# Reading a Helical Surface: a Nanobody Against a DUF305 Domain-Containing Protein

Let us begin with the surface that the binder covers. The target is a DUF305 domain-containing protein from Pseudomonadota, and the nanobody sits on helical residues near the end of its chain. Small alanines (Ala105, Ala108, Ala112, Ala116) offer shallow nonpolar ground. Around them lie Ile107 and Trp113, which are larger and greasier, the polar Gln111, the acids Glu104, Glu106 and Asp109, the base Lys115, and His117.

The structures and the outcomes here are all computed, not measured, so real binding may turn out differently.

Target sequence: MSLKILALAATLALSATPLFAEDAQMDMSKPMGDHSASSHAFAEANAKMHKDMMLKYSGDTDVDFVRGMIPHHQGAIDMAKIELQYGKDPEIRKLAEAVIKAQEAEIADMQAWLKAHGK

Starting nanobody sequence: QVQLVESGGGLAKPGGSLRLSCVATGTDRPLQLAGWYRQAPGKDRELVAEIFRTGIIFYADSVKGRFTISRDDAKNAVYLQMSDLKSEDTAVYYCNIYIPKPGSSPYDFDDYWGQGTRVTVSS

Folding the sequences together gives this model.
Amino acid sequence: MSLKILALAATLALSATPLFAEDAQMDMSKPMGDHSASSHAFAEANAKMHKDMMLKYSGDTDVDFVRGMIPHHQGAIDMAKIELQYGKDPEIRKLAEAVIKAQEAEIADMQAWLKAHGK
Amino acid sequence: QVQLVESGGGLAKPGGSLRLSCVATGTDRPLQLAGWYRQAPGKDRELVAEIFRTGIIFYADSVKGRFTISRDDAKNAVYLQMSDLKSEDTAVYYCNIYIPKPGSSPYDFDDYWGQGTRVTVSS
Repeated sequence: MSLKILALAATLALSATPLFAEDAQMDMSKPMGDHSASSHAFAEANAKMHKDMMLKYSGDTDVDFVRGMIPHHQGAIDMAKIELQYGKDPEIRKLAEAVIKAQEAEIADMQAWLKAHGK
Repeated sequence: QVQLVESGGGLAKPGGSLRLSCVATGTDRPLQLAGWYRQAPGKDRELVAEIFRTGIIFYADSVKGRFTISRDDAKNAVYLQMSDLKSEDTAVYYCNIYIPKPGSSPYDFDDYWGQGTRVTVSS
């Protein structure tokens, strides 16, 4: 069976294929595999990061790098916070705390750089 | 009210040294990005050096290896040690700093400029 079954329901006029898998378009916020609260949280963090990283590039490499790296860092921070909410291993929890601290500092520097350069 | 107090300029001979200082008063919030710009007569203001709160430093190519920027966060101060001065370094030097806005996102900044400190290098 394929995603085309939904397209076959289209009328003579125009099949709406959805475009994809129609009703079955993949929802990036839905976890693949386990469906626990932490798995949903990771899937949602990943989906948000991808959405925020869908930039319209300016062609200025420095600006495009910074604008993309801010949401990328925020995604890593969000995942580290999920580790601190649900995770139990003391070594990885300590790593997650360090990730948050370092990447929050880097985001602040990148935001200041954008302001300083009129962006 | 945040105010920048600049000092350390003046006259130097080629090959000489000067140390510029800039102290931010009227705030206990950290300097997120601090730096020095300069403007020679008839020219646009240009970045000389800057230092981020994380300790990352950038220098303009024209001063790299001769100038050293540093900061003292306990004093909310930024410094520019200028060595091996050249006539091309003659300009008015401006301190520029970015400070988080009070009561806002930690990623929202105001910028401040000093009044300018004249540096003259002449033989």

Residues are numbered sequentially along each chain, not by an antibody scheme. In the starting model, CDR1 places Gln32 and Leu33 on the target's alanines, with Gln32 also hydrogen bonding to Asp109. CDR2 brings Phe52 to the target's Asp109 and Trp113, and Thr54 to Ala105 and Asp109. CDR3 supplies Tyr98, Tyr107 and Phe109, while its Lys101 lies near the target's Lys115, a pairing of like charges. Each mutant is compared with the parent sequence, meaning the best design so far.

## 1. Y107I

The first edit replaces a CDR3 tyrosine with isoleucine. Predicted affinity stays about level, so the parent sequence is unchanged. Tyr107 packs against the target's Ile107, Ala108 and Gln111; the new isoleucine keeps Ala108 and Gln111 but gives up Ile107. Nearby, the binder's Asp108 gains a salt bridge with the target's Lys115, while the backbone of Phe109 loses its hydrogen bond to that same lysine. One plausible reading is that these gains and losses roughly cancel.

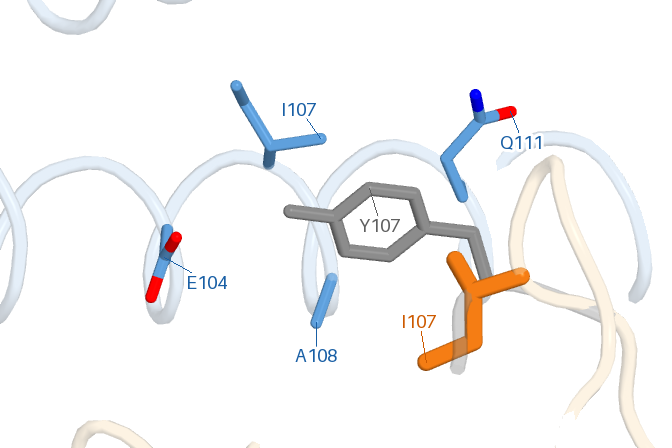
Close-up of Y107I, with the old side chain in gray, the new one in orange, and the target's Glu104, Ile107, Ala108 and Gln111 in blue. These views use one predicted model apiece and draw its polar contacts as dashes; the discussion ignores those that don't recur across predictions.

## 2. Y98K

Now to the start of CDR3, where tyrosine becomes lysine. The calculation disfavors this edit strongly, and the parent sequence stays as it was. Tyr98 rests on the target's Lys115 and Ala116. With lysine there, the model no longer settles on a trustworthy binding arrangement, so there are no new contacts to read. A likely problem is charge: the edit puts a positive side chain where the target already has Lys115.

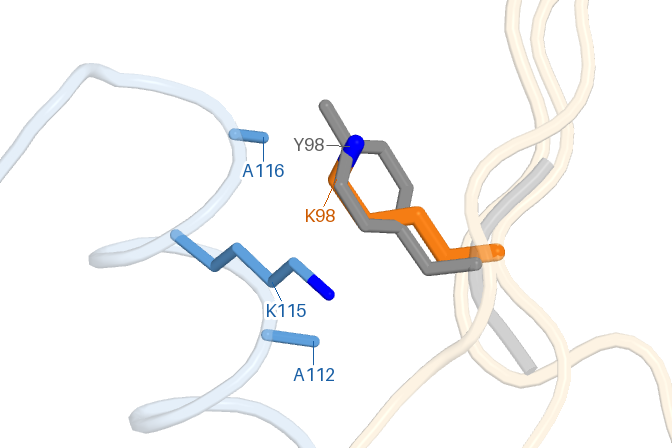
Close-up of Y98K, with the target's Ala112, Lys115 and Ala116.

## 3. L33F

Here a CDR1 leucine becomes phenylalanine. Predicted affinity increases, and L33F is carried into the parent sequence. Leu33 packs on the target's Ala112; Phe33 packs on Ala116 instead. Other binder residues shift too: Glu50 gains a hydrogen bond to the target's His117, and both Phe52 and Tyr98 now reach Ala112. The backbone hydrogen bond from Phe109 to Lys115 is lost. The larger side chain probably helps through this wider set of contacts, more than through its own single alanine.

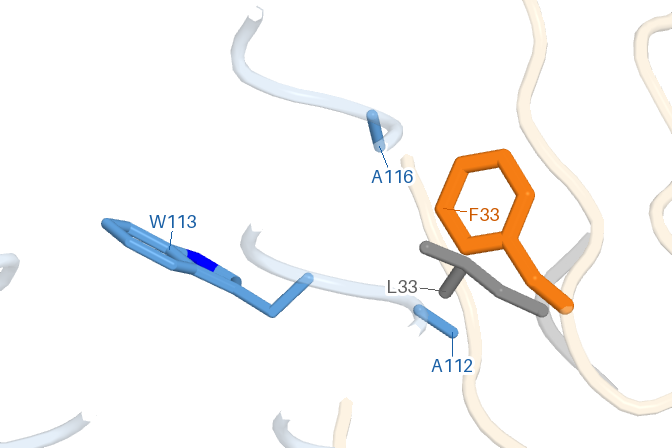
Close-up of L33F, with the target's Ala112, Trp113 and Ala116.

## 4. L31I/F33L/F52M/D110E

This mutant combines four edits, and one of them returns position 33 to leucine. Predicted affinity increases again, and all four are carried forward. In CDR1, residue 31 has no steady target contact before or after, while Leu33 goes back to the target's Ala112. In CDR2, Met52 keeps Asp109 and Trp113 but drops Ala112. In CDR3, Glu110 makes only a slight contact with Lys115, where Asp110 has none.

Around them, Gln32 regains Ala112 and the backbone of Phe109 regains its hydrogen bond to Lys115. Against that, Tyr98 loses Ala112 and its side chain's hydrogen bond to the backbone of Ala116, Phe109 stops packing on Lys115, and Lys101 again sits near that lysine. The contacts point both ways, and the gain belongs to the set, not to any one edit.

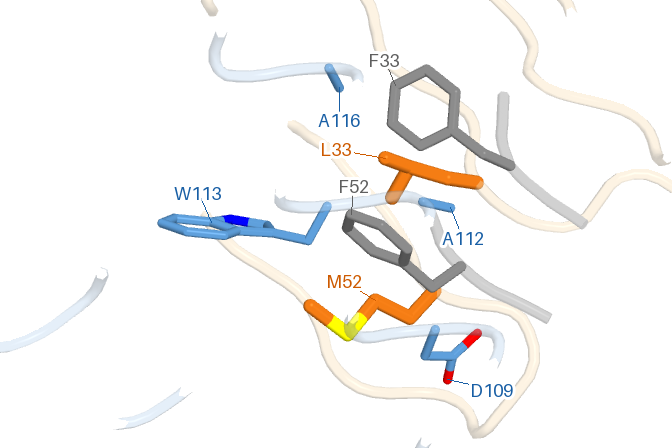
Close-up of F52M and F33L, with the target's Asp109, Ala112, Trp113 and Ala116.

## 5. Y107K

We return to position 107, this time with lysine. Predicted affinity decreases, and the edit is not kept. Where Tyr107 covers the target's Ile107, Ala108 and Gln111, Lys107 holds only Gln111. Phe109 also loses its packing on Ala108, and Lys101 no longer lies close to Lys115. A charged side chain is probably a poor match for the nonpolar Ile107 and Ala108.

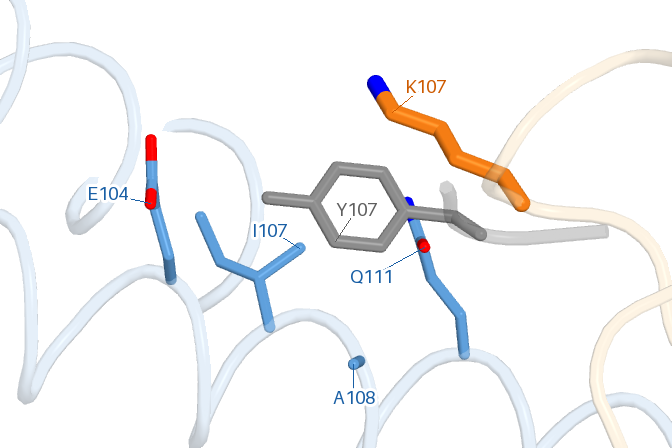
Close-up of Y107K, with the target's Glu104, Ile107, Ala108 and Gln111.

## 6. R29L/R53K/S104G/E110D

Four edits again, spread over all three CDRs. The calculation sees little difference, and the parent sequence stands. Residues 29 in CDR1 and 104 in CDR3 have no steady target contact in either version. In CDR2, residue 53 hydrogen bonds to the target's Asp109 through its backbone, and lysine preserves that bond. In CDR3, going back to aspartate at 110 removes the slight touch on Lys115. The level result fits how little changes at the interface, though small effects could be offsetting one another.

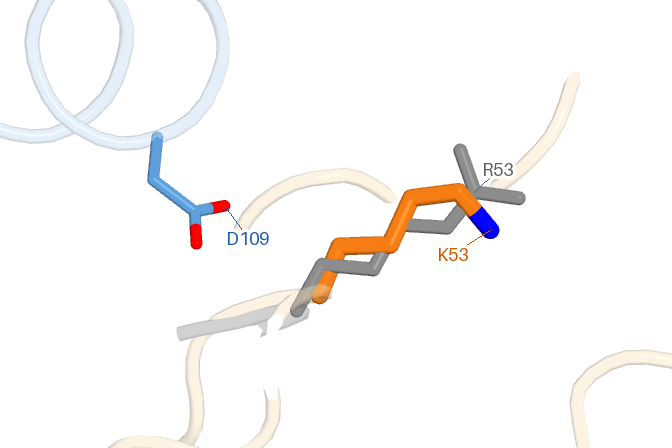
Close-up of R53K, with the target's Asp109.

## 7. F58Y/P106K

This pair joins an edit in CDR2 to one in CDR3. It is favored by the calculation, and both edits enter the parent sequence. Residue 58 has no steady target contact as phenylalanine or as tyrosine. Pro106 has none either, but Lys106 forms a salt bridge with the target's Glu104. That pairing of opposite charges is the likelier source of the gain, though the two edits are never separated.

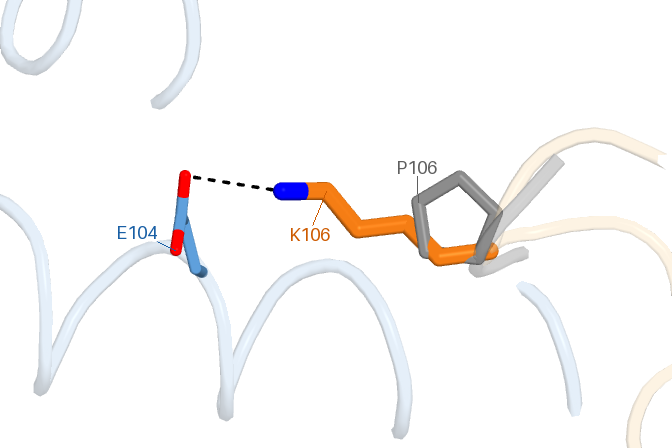
Close-up of P106K, with the target's Glu104.

## 8. T54L/Y107L/D108L/F109I

Four edits place nonpolar side chains across CDR2 and CDR3. Predicted affinity decreases sharply, and none is kept. Thr54 packs on the target's Ala105 and Asp109 and hydrogen bonds to Asp109 through both side chain and backbone. Leu54 adds packing on Glu106 and keeps the backbone bond, but the side chain's bond is gone.

Leu107 retains only Gln111 of Tyr107's three partners, Leu108 loses a slight contact with Lys115, and Ile109 loses Ala108 while keeping Gln111, Ala112 and the backbone bond to Lys115. Lys101 also moves away from that lysine. Leucine cannot replace threonine's side-chain hydrogen bond, which may contribute, but the blame cannot be divided among the four.

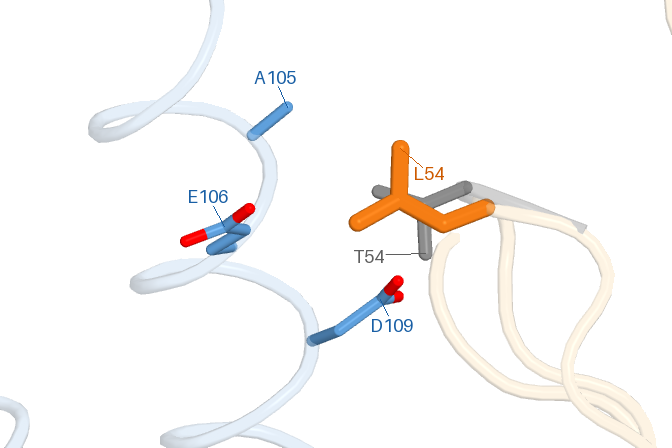
Close-up of T54L, with the target's Ala105, Glu106 and Asp109.

## 9. E50D/D108L

One acid in CDR2 is shortened, and one in CDR3 is replaced by leucine. Predicted affinity decreases, so the parent sequence stays. Glu50 both hydrogen bonds to and packs on the target's His117; Asp50 does neither. Leu108 loses Asp108's slight touch on Lys115, and Lys101 is no longer near that residue. Aspartate keeps the charge but is shorter, which may explain the lost contact with His117. How much each edit costs remains open.

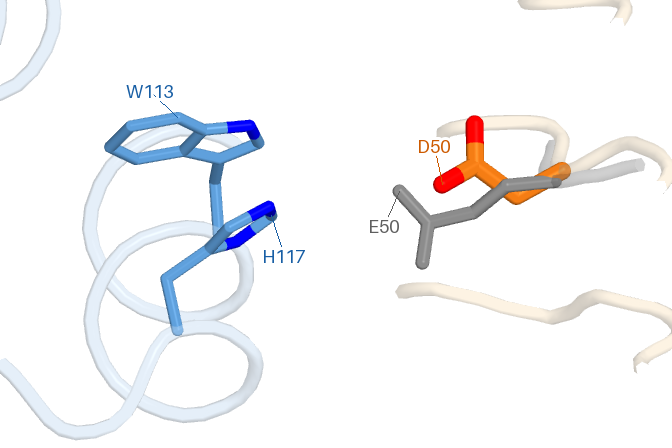
Close-up of E50D, with the target's Trp113 and His117.

## 10. L33I/Y98F/Y107R/F109L

This mutant alters four contact residues at once, one in CDR1 and three in CDR3. The calculation disfavors it strongly, and nothing is carried forward. In the parent sequence, Leu33 covers the target's Ala112, Tyr98 covers Lys115 and Ala116, Tyr107 covers Ile107, Ala108 and Gln111, and Phe109 covers Ala108, Gln111 and Ala112. The mutant has no reliable predicted arrangement on the target, so its contacts cannot say which change does the damage.

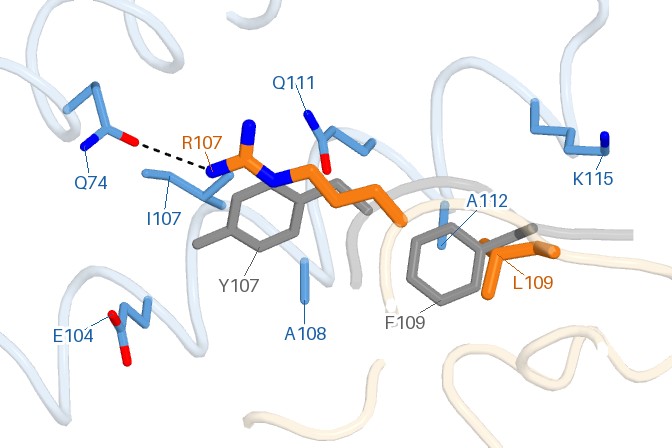
Close-up of Y107R and F109L, with the target's Gln74, Glu104, Ile107, Ala108, Gln111, Ala112 and Lys115.

## 11. E50N/M52E/Y98F/Y107V

Two edits fall in CDR2 and two in CDR3. Predicted affinity drops a long way, and the parent sequence is retained. Before the change, Glu50 engages the target's His117, Met52 packs on Asp109 and Trp113, and Tyr98 and Tyr107 hold their usual patches. Afterward the model commits to no dependable pose. Glu52 would bring a negative charge toward Asp109, a plausible source of repulsion, but three other edits share the result.

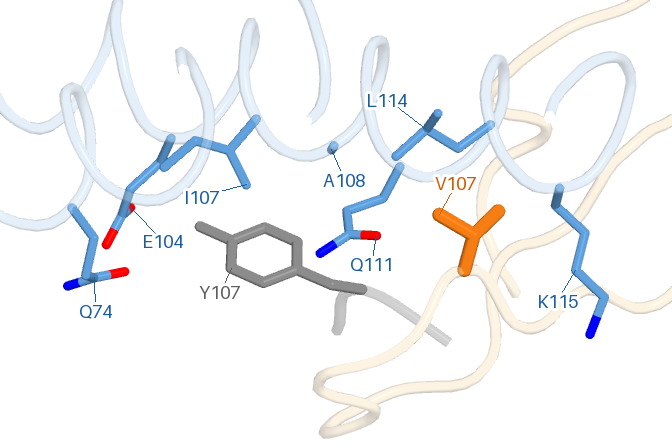
Close-up of Y107V, laid onto the earlier design's pose, with the target's Gln74, Glu104, Ile107, Ala108, Gln111, Leu114 and Lys115.

## 12. Y98G

A single edit removes the tyrosine side chain at position 98. Predicted affinity decreases greatly, and the tyrosine stays. Gly98 has no steady contact where Tyr98 packs on the target's Lys115 and Ala116. Leu33 picks up Trp113, but Glu50 stops packing on His117, and the backbone of Phe109 loses its hydrogen bond to Lys115. Glycine has no side chain to cover this patch, which is probably the heart of the loss.

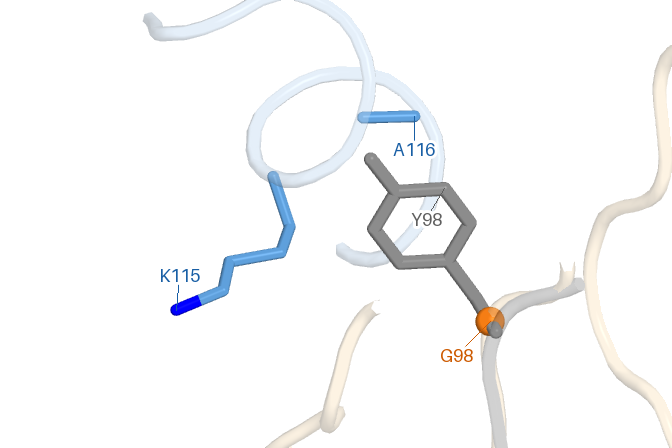
Close-up of Y98G, with the target's Lys115 and Ala116.

## 13. M52Y/D108G

Here a CDR2 methionine becomes tyrosine, and a CDR3 aspartate becomes glycine. The calculation strongly disfavors the pair, and neither edit is kept. Met52 packs on the target's Asp109 and Trp113, while Asp108 only grazes Lys115. With both changed, no pose can be trusted. The contacts therefore do not explain the fall, nor do they show which edit matters more.

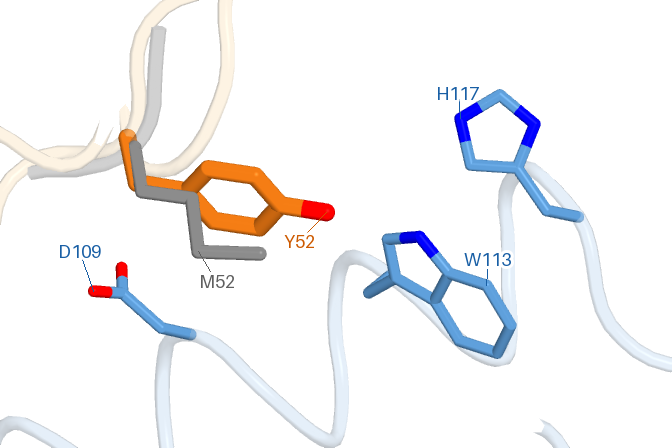
Close-up of M52Y, laid onto the earlier design's pose, with the target's Asp109, Trp113 and His117.

## 14. F109I

Now phenylalanine 109, in CDR3, changes to isoleucine on its own. Predicted affinity decreases, and the parent sequence remains. Phe109 packs on the target's Ala108, Gln111 and Ala112. Ile109 keeps Ala112 and gains packing on Lys115, but loses the other two; the backbone hydrogen bond to Lys115 survives. Glu50 also stops packing on His117. The smaller side chain probably covers this surface less well.

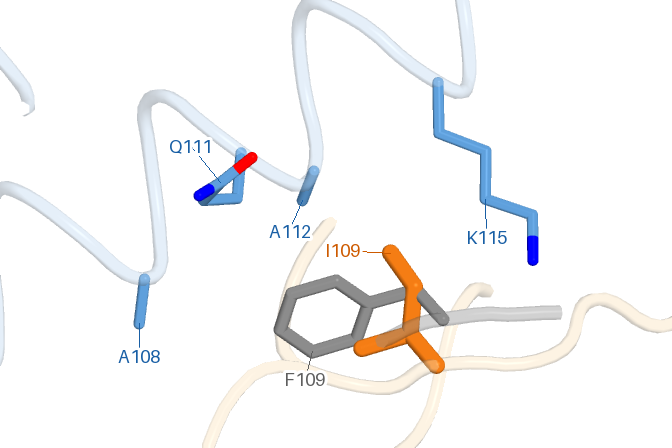
Close-up of F109I, with the target's Ala108, Gln111, Ala112 and Lys115.

## 15. L33R/Y107K

Two positively charged residues arrive together, in CDR1 and CDR3. This mutant is strongly disfavored by the calculation, and neither edit is carried forward. Arg33 packs on the target's Ala116 instead of Ala112. Lys107 keeps only Gln111, as it does in the earlier single mutant. Phe109 trades Ala108 for Lys115, and Lys101 moves out of that lysine's neighborhood. Since Y107K alone brings a smaller predicted loss, L33R may add to the harm, though that test used an earlier parent sequence.

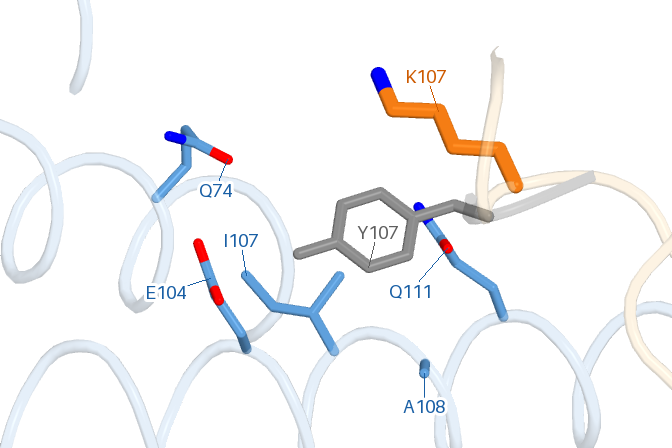
Close-up of Y107K, with the target's Gln74, Glu104, Ile107, Ala108 and Gln111.

## 16. D108E

The next edit lengthens the acid at position 108 in CDR3. Predicted affinity is essentially unchanged, and the parent sequence keeps aspartate. Asp108 makes a slight contact with the target's Lys115, and Glu108 has no steady one. The backbone hydrogen bond from Phe109 to Lys115 also disappears. Because the negative charge is kept, some general attraction to Lys115 may persist, but the contacts alone do not explain the level result.

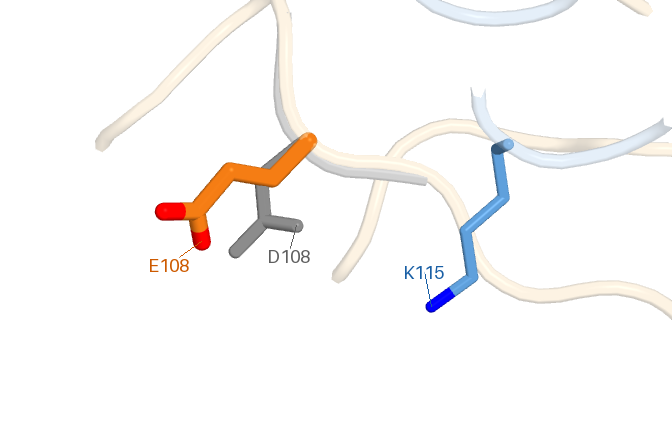
Close-up of D108E, with the target's Lys115.

## 17. Y107F

At position 107, tyrosine becomes phenylalanine, losing only its hydroxyl group. The calculation rates the two about equally, and the parent sequence stays. Phe107 packs on the target's Glu104, Ile107 and Ala108, so it gains Glu104 and gives up Gln111. The hydroxyl seems dispensable here, while the nonpolar bulk still suits Ile107 and Ala108.

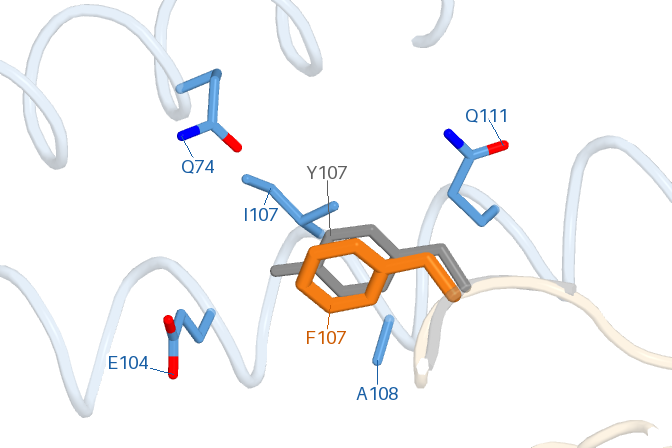
Close-up of Y107F, with the target's Gln74, Glu104, Ile107, Ala108 and Gln111.

## 18. M52F

Finally, methionine 52 in CDR2 becomes phenylalanine, the residue found there in the starting design. Predicted affinity decreases, and methionine is retained. Both side chains pack on the target's Asp109 and Trp113, so the direct contacts do not separate them. The visible difference is that Glu50 no longer packs on His117. Perhaps the bulkier ring disturbs its CDR2 neighbor, but that is a tentative reading.

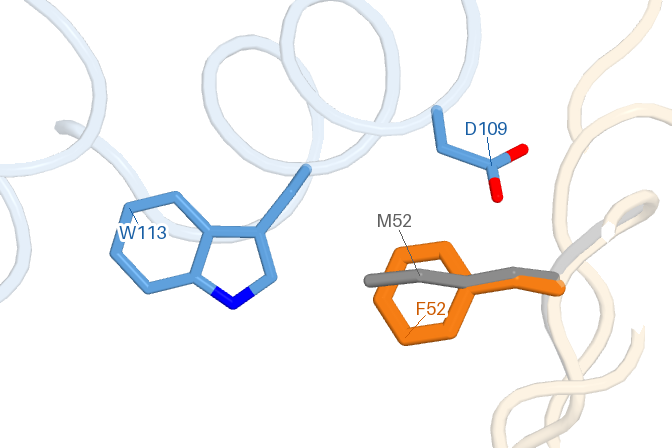
Close-up of M52F, with the target's Asp109 and Trp113.

## The best design

The overall best is the parent sequence established by F58Y/P106K. Relative to the start it carries L31I, F52M, F58Y, P106K and D110E, with leucine again at position 33. Its predicted affinity is far better than that of the starting design, and its modelled interface is confident.

Final nanobody sequence: QVQLVESGGGLAKPGGSLRLSCVATGTDRPIQLAGWYRQAPGKDRELVAEIMRTGIIYYADSVKGRFTISRDDAKNAVYLQMSDLKSEDTAVYYCNIYIPKPGSSKYDFEDYWGQGTRVTVSS

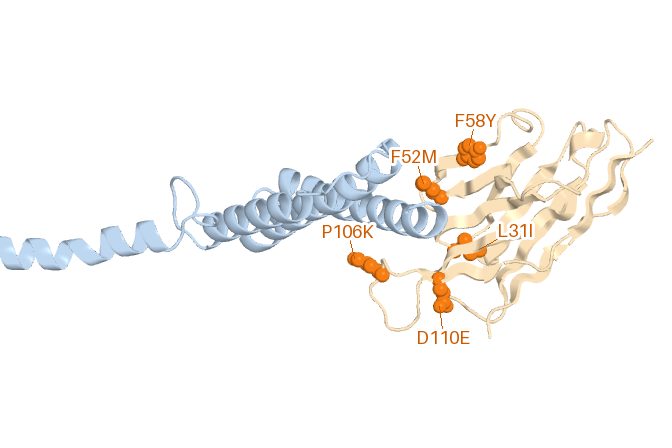
The whole final complex, with the target in pale blue, the binder in pale orange, and the side chains that differ from the start as orange spheres.

## What this target wants from a binder

The predictions favor a broad, mostly nonpolar footprint on the alanine-rich surface, with polar and charged groups placed at its edges.

Tyr98 is the clearest anchor: glycine and lysine each bring a large predicted loss on their own. Phenylalanine appears there only in failed combinations, so the value of the hydroxyl is unknown. Phe109 also earns its place, since isoleucine alone is worse. Position 107 is more forgiving. Tyrosine, phenylalanine and isoleucine rank about equally in their single tests, while lysine is worse.

In CDR1, position 33 suits a nonpolar side chain. Leucine and phenylalanine both occur in improved designs, and arginine appears only in a much weaker pair. In CDR2, the predictions favor methionine over phenylalanine at 52. Glu50, with its link to the target's His117, and Thr54, with its bonds to Asp109, look worth keeping, although their replacements were tested only alongside other edits.

For charge, a lysine at 106 facing the target's Glu104 is a promising match, with the caveat that F58Y came with it. At 108, glutamate does as well as aspartate; leucine and glycine appear only in weaker combinations. What the predictions advise against is adding positive charge beside Lys115, putting charge on the nonpolar patch, or trimming the aromatic side chains at 98 and 109.